Engineer: The target is a bacterial carboxymuconolactone decarboxylase-like domain-containing protein: MAESQLALDKNRVQQLEKFAQLLPNVMGAVRTLSAEVYKDGALSCKVKRLIALALALGAGCHNCTLAQTKYSLDNGATKQEILETLSVVASMRGSNGVAESLRVVQLLDELGKL

The starting design is a 66-residue minibinder: DPAAEATAAILELLAEFMLKMIKKYGFNRSGSDLSPEAQRDFFAGHAVFVRSMATKDPKLFKDFLN

Modelled complex:
């Protein structure tokens, strides 16, 4: 019924692979920075991914939102931790934050995690 | 902790609200032409969410969702 967020995320991954083939040095630099940034430190990787999800929602980047939701789950974020992250966005951005968060909820539903 | 339980319940209801909005309007931050009806529905849901959280009253939000 609604547009599949899982299908959109698969397309994102596919297009990112094409970007990496066209600009390997640029993508290499991006990946090196990300590998360092998302290591466990004073904040765990999980917490850093939830911060990145909130930033993606604030920026209105749909592909970023889908990627960071998946990365949060991959790093052990629970449904409640993701929903609390969405509540921070709703607090900071009002009803627009709720609207931006719809993709996250649909992706969780498609994955059977809602 | 009753306050933590109320918060968790309200967040579940927020997710339910979001699923209803997806069904009714689809997805968009503001990239499509949002109708006055859609704008009003998002505003109302957010307002009830805020009030439910402030009062720790999940029933307020549940009643809003019908």
């Amino acid at each position: 019924m609604a547009e599949s967020q899982l299908a959109l995320d698969k397309n994102r991954v596919q297009q990112l692979e094409k970007f990496a083939q066209l600009l390997p040095n640029v993508m290499g630099a991006v990946r090196t920075l990300s590998a360092e940034v998302y290591k466990d430190g004073a904040l765990s990787c999980k917490v850093k991914r939830l911060i990145a999800l909130a930033l993606a929602l604030g920026a209105g980047c749909h592909n970023c939102t889908l990627a960071q939701t998946k990365y949060s789950l991959d790093n052990g974020a629970t449904k409640q931790e993701i929903l609390e992250t969405l509540s921070v966005v709703a607090s900071m951005r009002g009803s627009n934050g709720v609207a931006e968060s719809l993709r996250v909820v649909q992706l969780l539903d498609e994955l059977g995690k809602l | 902790d009753p306050a933590a339980e109320a918060t968790a319940a309200i967040l579940e209801l927020l997710a339910e609200f979001m699923l209803k909005m997806i069904k009714k309007y689809g997805f968009n931050r503001s990239g499509s032409d949002l109708s006055p009806e859609a704008q009003r529905d998002f505003f109302a849901g957010h307002a009830v969410f805020v009030r439910s959280m402030a009062t720790k009253d999940p029933k307020l939000f549940k009643d809003f969702l019908n």

How does it sit?

Analyst: All structures and binding effects here are computed predictions, not measurements. The binder's first helix lays L11, F17, M18, L19 and I22 across a largely hydrophobic surface that includes target L83, V98, L102 and V105, while binder E12 pairs with target K79. The following loop contributes F27, and the second helix adds F42, H46 and F49.

Engineer: Which binds more strongly, the start or a mutant with F to P at position 27?

Analyst: The mutant is predicted to be far stronger and becomes the best design so far. The phenylalanine touched target A2, E3, Q5, L102, R103 and Q106. Proline keeps Q106 and gains a backbone-to-backbone hydrogen bond with R103, while binder N28 gains hydrogen bonds to target E3 and Q5. Proline's rigidity may favor a better-fitting loop shape.

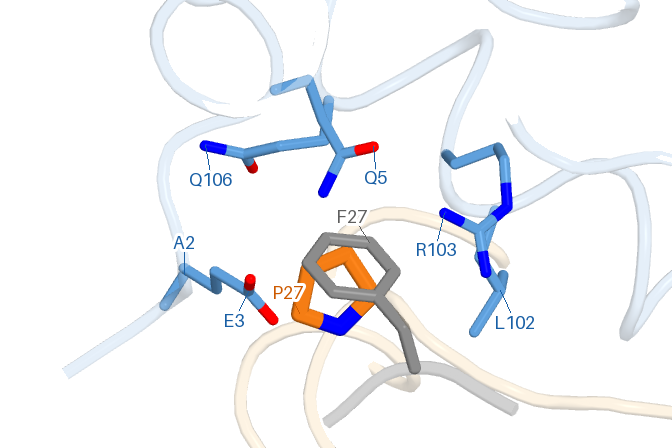
F to P at position 27, old side chain gray and new orange, with target A2, E3, Q5, L102, R103 and Q106 in blue. These views use one predicted model apiece and draw its polar contacts as dashes; a bond that most other predictions lack is treated as absent in the text.

Engineer: Is it an upgrade to combine F to N at position 17, N to G at 28 and F to L at 49?

Analyst: No, a large predicted downgrade, with no reliable bound arrangement. Binder F17 covered target V98, binder N28 bonded to target E3, Q5 and R103, and binder F49 met target S87. Any of these mutations could be responsible.

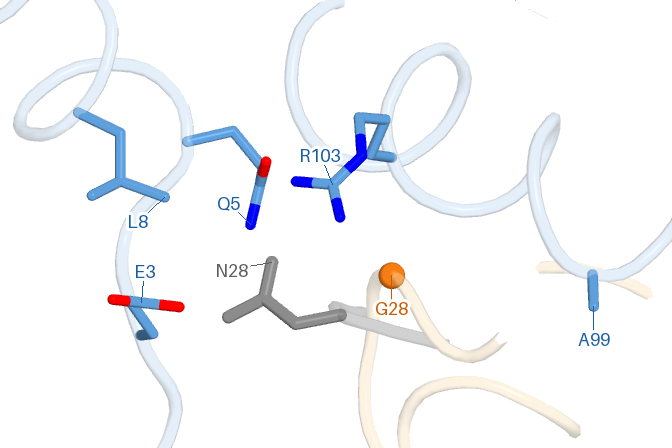
N to G at position 28, with target E3, Q5 and R103.

Engineer: Is binding lost with just F to E at position 17?

Analyst: Yes, predicted binding declines steeply, and the binder cannot be placed with confidence. A charged carboxylate probably makes a poor substitute for the ring against hydrophobic target V98.

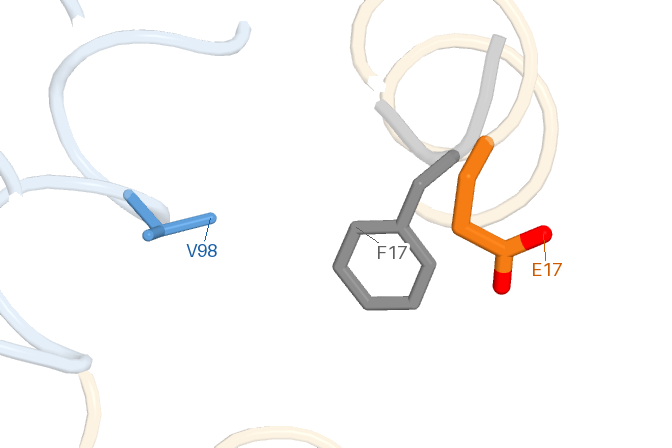
F to E at position 17, with target V98.

Engineer: If we swap F to N at position 42, does the binder hold on differently?

Analyst: Yes, it is expected to lose much of its hold, and no convincing complex emerges. Binder F42 rested against target V98, A99 and L102, a nonpolar patch that a small, polar amide likely covers poorly.

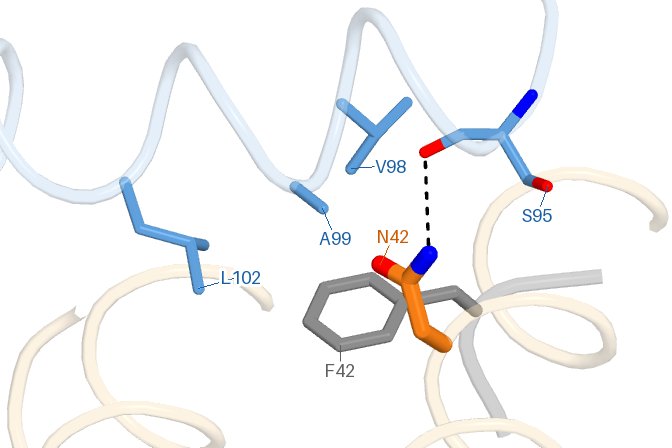
F to N at position 42, with target V98, A99 and L102.

Engineer: How does binding change with E to D at position 12, F to Q at 17 and S to Y at 30?

Analyst: Predicted binding erodes severely, leaving the placement uncertain. At stake are binder E12's salt bridge to target K79, binder F17's contact with target V98 and binder S30's hydrogen bond to target E100. Another polar residue at 17 is suspect, though its effect isn't isolated.

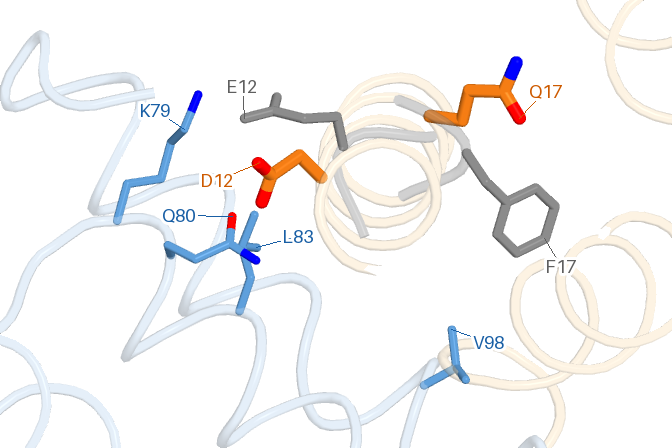
E to D at position 12 and F to Q at 17, laid onto the earlier pose, with target K79, Q80, L83 and V98.

Engineer: Rank N to D at position 28 against the best design so far.

Analyst: The best design so far is predicted to bind more strongly. Asparagine bonded to target E3, Q5 and R103, whereas aspartate finds no lasting partner, and binder P27 and G31 lose their backbone bonds too. Aspartate's side chain cannot donate hydrogen bonds and may repel target E3.

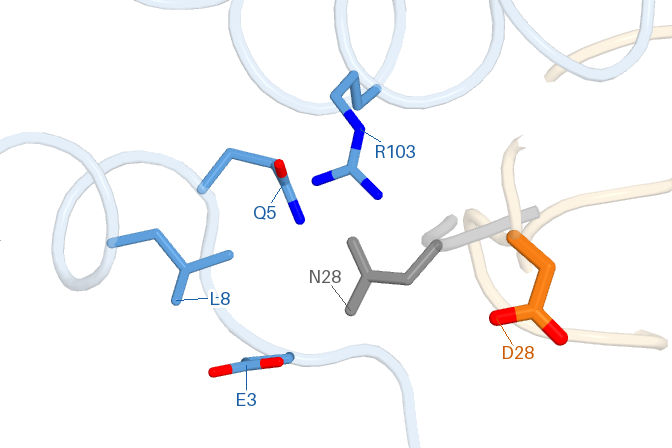
N to D at position 28, with target E3, Q5 and R103.

Engineer: Is L to T at position 19 an upgrade?

Analyst: No, it is modelled as a major downgrade, without a dependable pose. Leucine reached from the first helix to target V105 and L114. Threonine is probably too short and polar for those partners, and it also favors helices less.

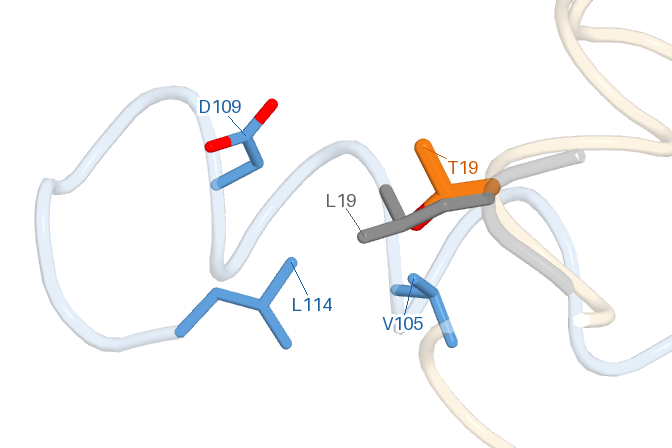
L to T at position 19, with target V105, D109 and L114.

Engineer: Is binding lost with R to I at position 29?

Analyst: No, a large gain is predicted, and this mutation is carried forward. Arginine lay against target A99 and L102. Isoleucine keeps L102 and bonds through its backbone to target R103, although binder P27 and N28 give up hydrogen bonds. A compact hydrophobic residue plausibly suits this loop site better than a positive charge near target R103.

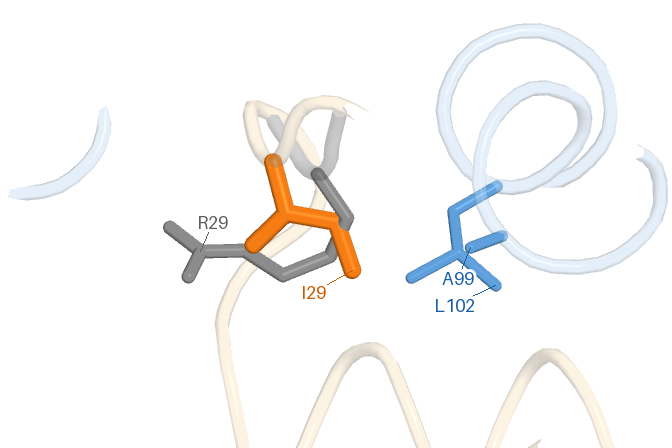
R to I at position 29, with target A99 and L102.

Engineer: With I to V at position 22, does the binder hold on differently?

Analyst: Not really; the computed hold is about the same, so isoleucine stays. Valine retains target L102 and Q106 but loses V105. Gains elsewhere, such as binder M18 reaching target L86, may compensate.

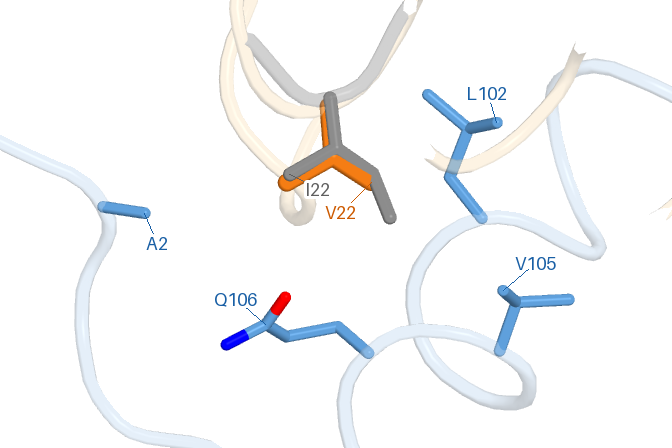
I to V at position 22, with target L102, V105 and Q106.

Engineer: Explain how A to L at position 15, G to S at 31 and F to W at 49 change binding.

Analyst: They boost predicted binding, and all three are kept. Leucine nestles against target L83, V105 and L114, which alanine only grazed. Serine keeps the backbone bond to target E100, adds a side-chain bond to it and touches target N96. Tryptophan extends beyond target S87 to A90 and S91. Fuller coverage seems to outweigh losing binder E12's salt bridge, but no single mutation can be credited.

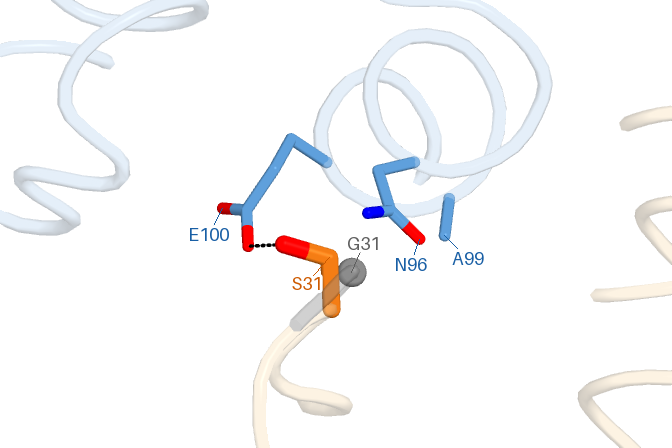
G to S at position 31, with target N96, A99 and E100.

Engineer: How does a mutant with F to I at position 17, M to R at 18 and F to D at 42 rank?

Analyst: Its predicted binding is far weaker than that of the best design so far, and its position is unresolved. The original residues together covered target L86, V98, A99, L102 and V105. Burying charges against that greasy surface is probably costly.

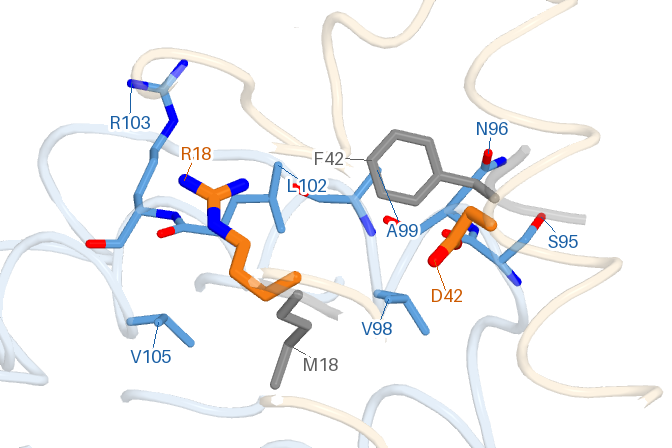
F to D at position 42 and M to R at 18, laid onto the earlier pose, with target V98, A99, L102 and V105.

Engineer: Is I to E at position 29 an upgrade?

Analyst: No, a predicted downgrade. Isoleucine's contacts with target A99 and L102 and its backbone bond to R103 give way to a faint brush with R103. Both charged residues tried here trail isoleucine, suggesting that nonpolar packing matters more than a possible charge pair.

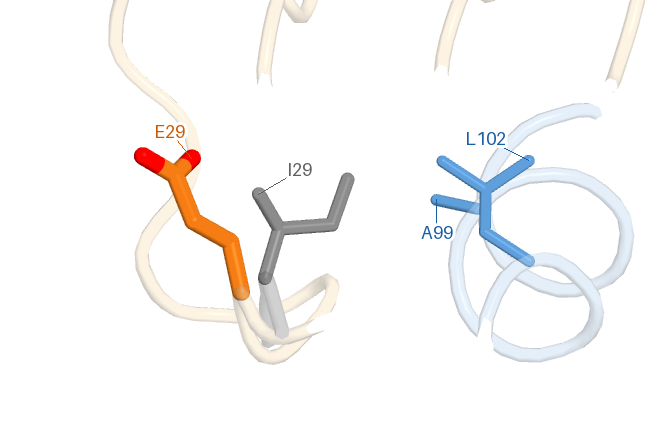
I to E at position 29, with target A99 and L102.

Engineer: Is binding lost with L to T at position 15, I to W at 22 and S to Y at 31?

Analyst: Yes, modelled binding falls sharply, with no trustworthy pose. Binder L15 and I22 both met target V105, and binder S31 bonded to target E100. Threonine may underfill its site, while the large rings may crowd theirs.

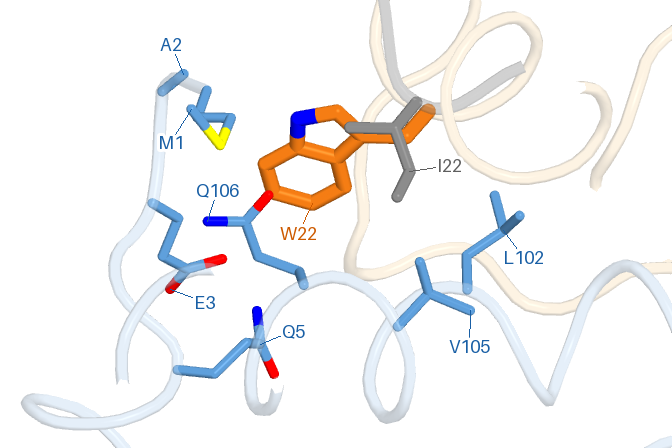
I to W at position 22, with target L102, V105 and Q106.

Engineer: Does swapping E to R at position 12 alter the hold?

Analyst: Not really; the prediction is about the same, and glutamate stays. By now it only skims target K79, Q80 and L83, and arginine makes no persistent contact, which may be why reversing the charge matters little.

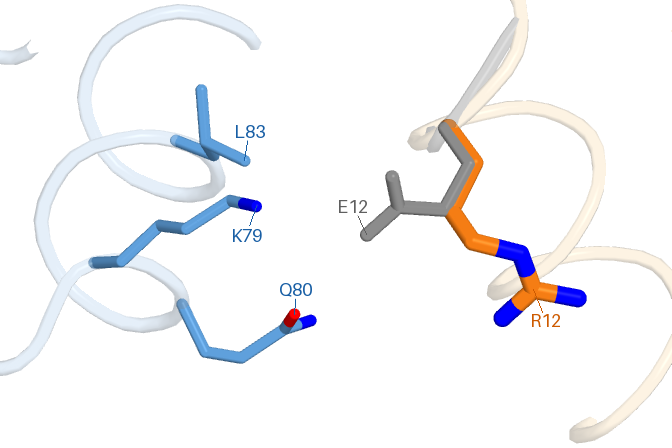
E to R at position 12, with target K79, Q80 and L83.

Engineer: What do L to Y at position 15, M to F at 18 and M to W at 21 do to binding?

Analyst: They are predicted to erode it heavily, and no clear binding mode remains. Binder L15 and M18 shared target V105, while binder M18 and M21 shared target L102. Stiff aromatic rings may not fit where these slimmer, flexible chains did.

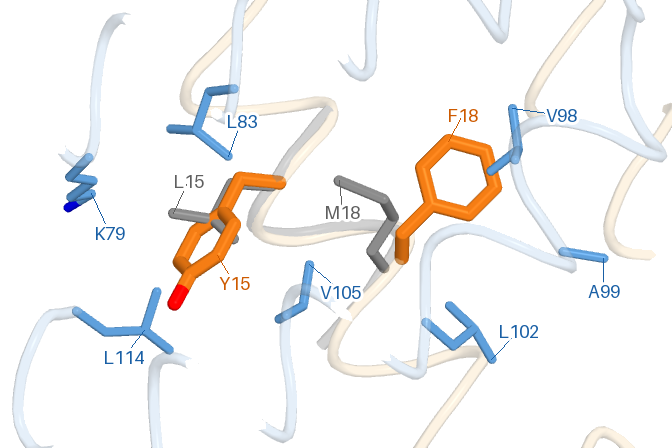
M to F at position 18 and L to Y at 15, laid onto the earlier pose, with target L83, V98, L102, V105 and L114.

Engineer: Which is stronger, the best design so far or L to S at position 34?

Analyst: The best design so far, by prediction. This loop leucine only brushed target N96 and A99, and serine has no stable contact. Yet binder I29 loses its grip on target A99, L102 and R103, so leucine may brace the loop.

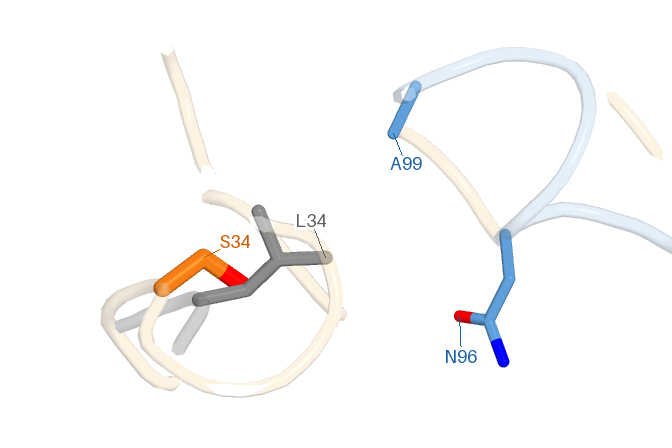
L to S at position 34, with target N96 and A99.

Engineer: Is L to I at position 11, with F to L at 17 and H to N at 46, an upgrade?

Analyst: No, a computed downgrade. Isoleucine still meets target L83, but binder L17 scarcely reaches target V98. Asparagine keeps target G94, S95 and V98 while losing histidine's hydrogen bond to the backbone of A90. Shorter reach at 17 or 46 could explain the decline.

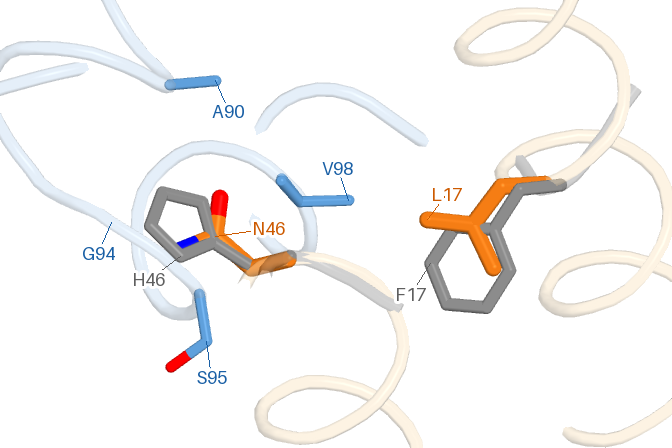
H to N at position 46 and F to L at 17, with target A90, G94, S95 and V98.

Engineer: Is binding lost with L to Y at position 15, N to L at 28 and S to L at 30?

Analyst: Yes, a large loss is predicted, with no credible placement. Tyrosine may crowd the site by target L83, V105 and L114, and leucine cannot reproduce binder N28's side-chain hydrogen bonds. Binder S30 made only glancing contact with target H62 and E100, so its role is unclear.

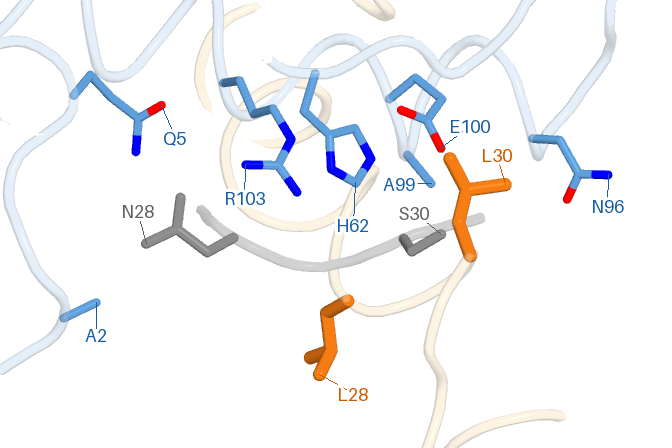
N to L at position 28 and S to L at 30, laid onto the earlier pose, with target Q5, H62, E100 and R103.

Engineer: Which design is best overall?

Analyst: The one carrying F to P at position 27, R to I at 29, A to L at 15, G to S at 31 and F to W at 49. It has a confidently modelled interface and is predicted to bind far better than the start.

Its sequence is: DPAAEATAAILELLLEFMLKMIKKYGPNISSSDLSPEAQRDFFAGHAVWVRSMATKDPKLFKDFLN

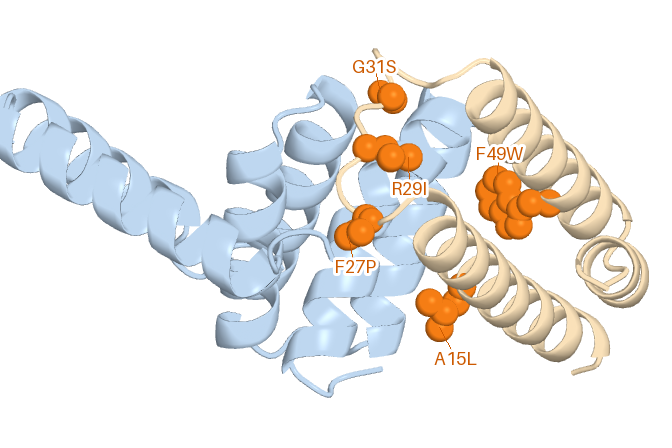
The final complex, target pale blue and binder pale orange, with side chains that differ from the start as orange spheres.

Engineer: What does this target want from a binder?

Analyst: The predictions favor hydrophobic coverage of target L83, V98, A99, L102 and V105. That comes from binder L11, L15, M18, L19, M21 and isoleucine or valine at 22, plus the aromatic F17 and F42. Binder H46 and W49 extend the interface around target A90, though neither is tested alone.

In the binder's loop, they favor proline at 27, a hydrogen-bonding amide at 28, a nonpolar residue at 29 and a supporting leucine at 34, with a small serine at 31 bonding to target E100.

Avoid charged or polar residues on the hydrophobic face, acids at binder positions 28 and 29, and combinations that put bulky rings at 15, 18, 21 or 22. Charge at binder position 12 appears to matter little.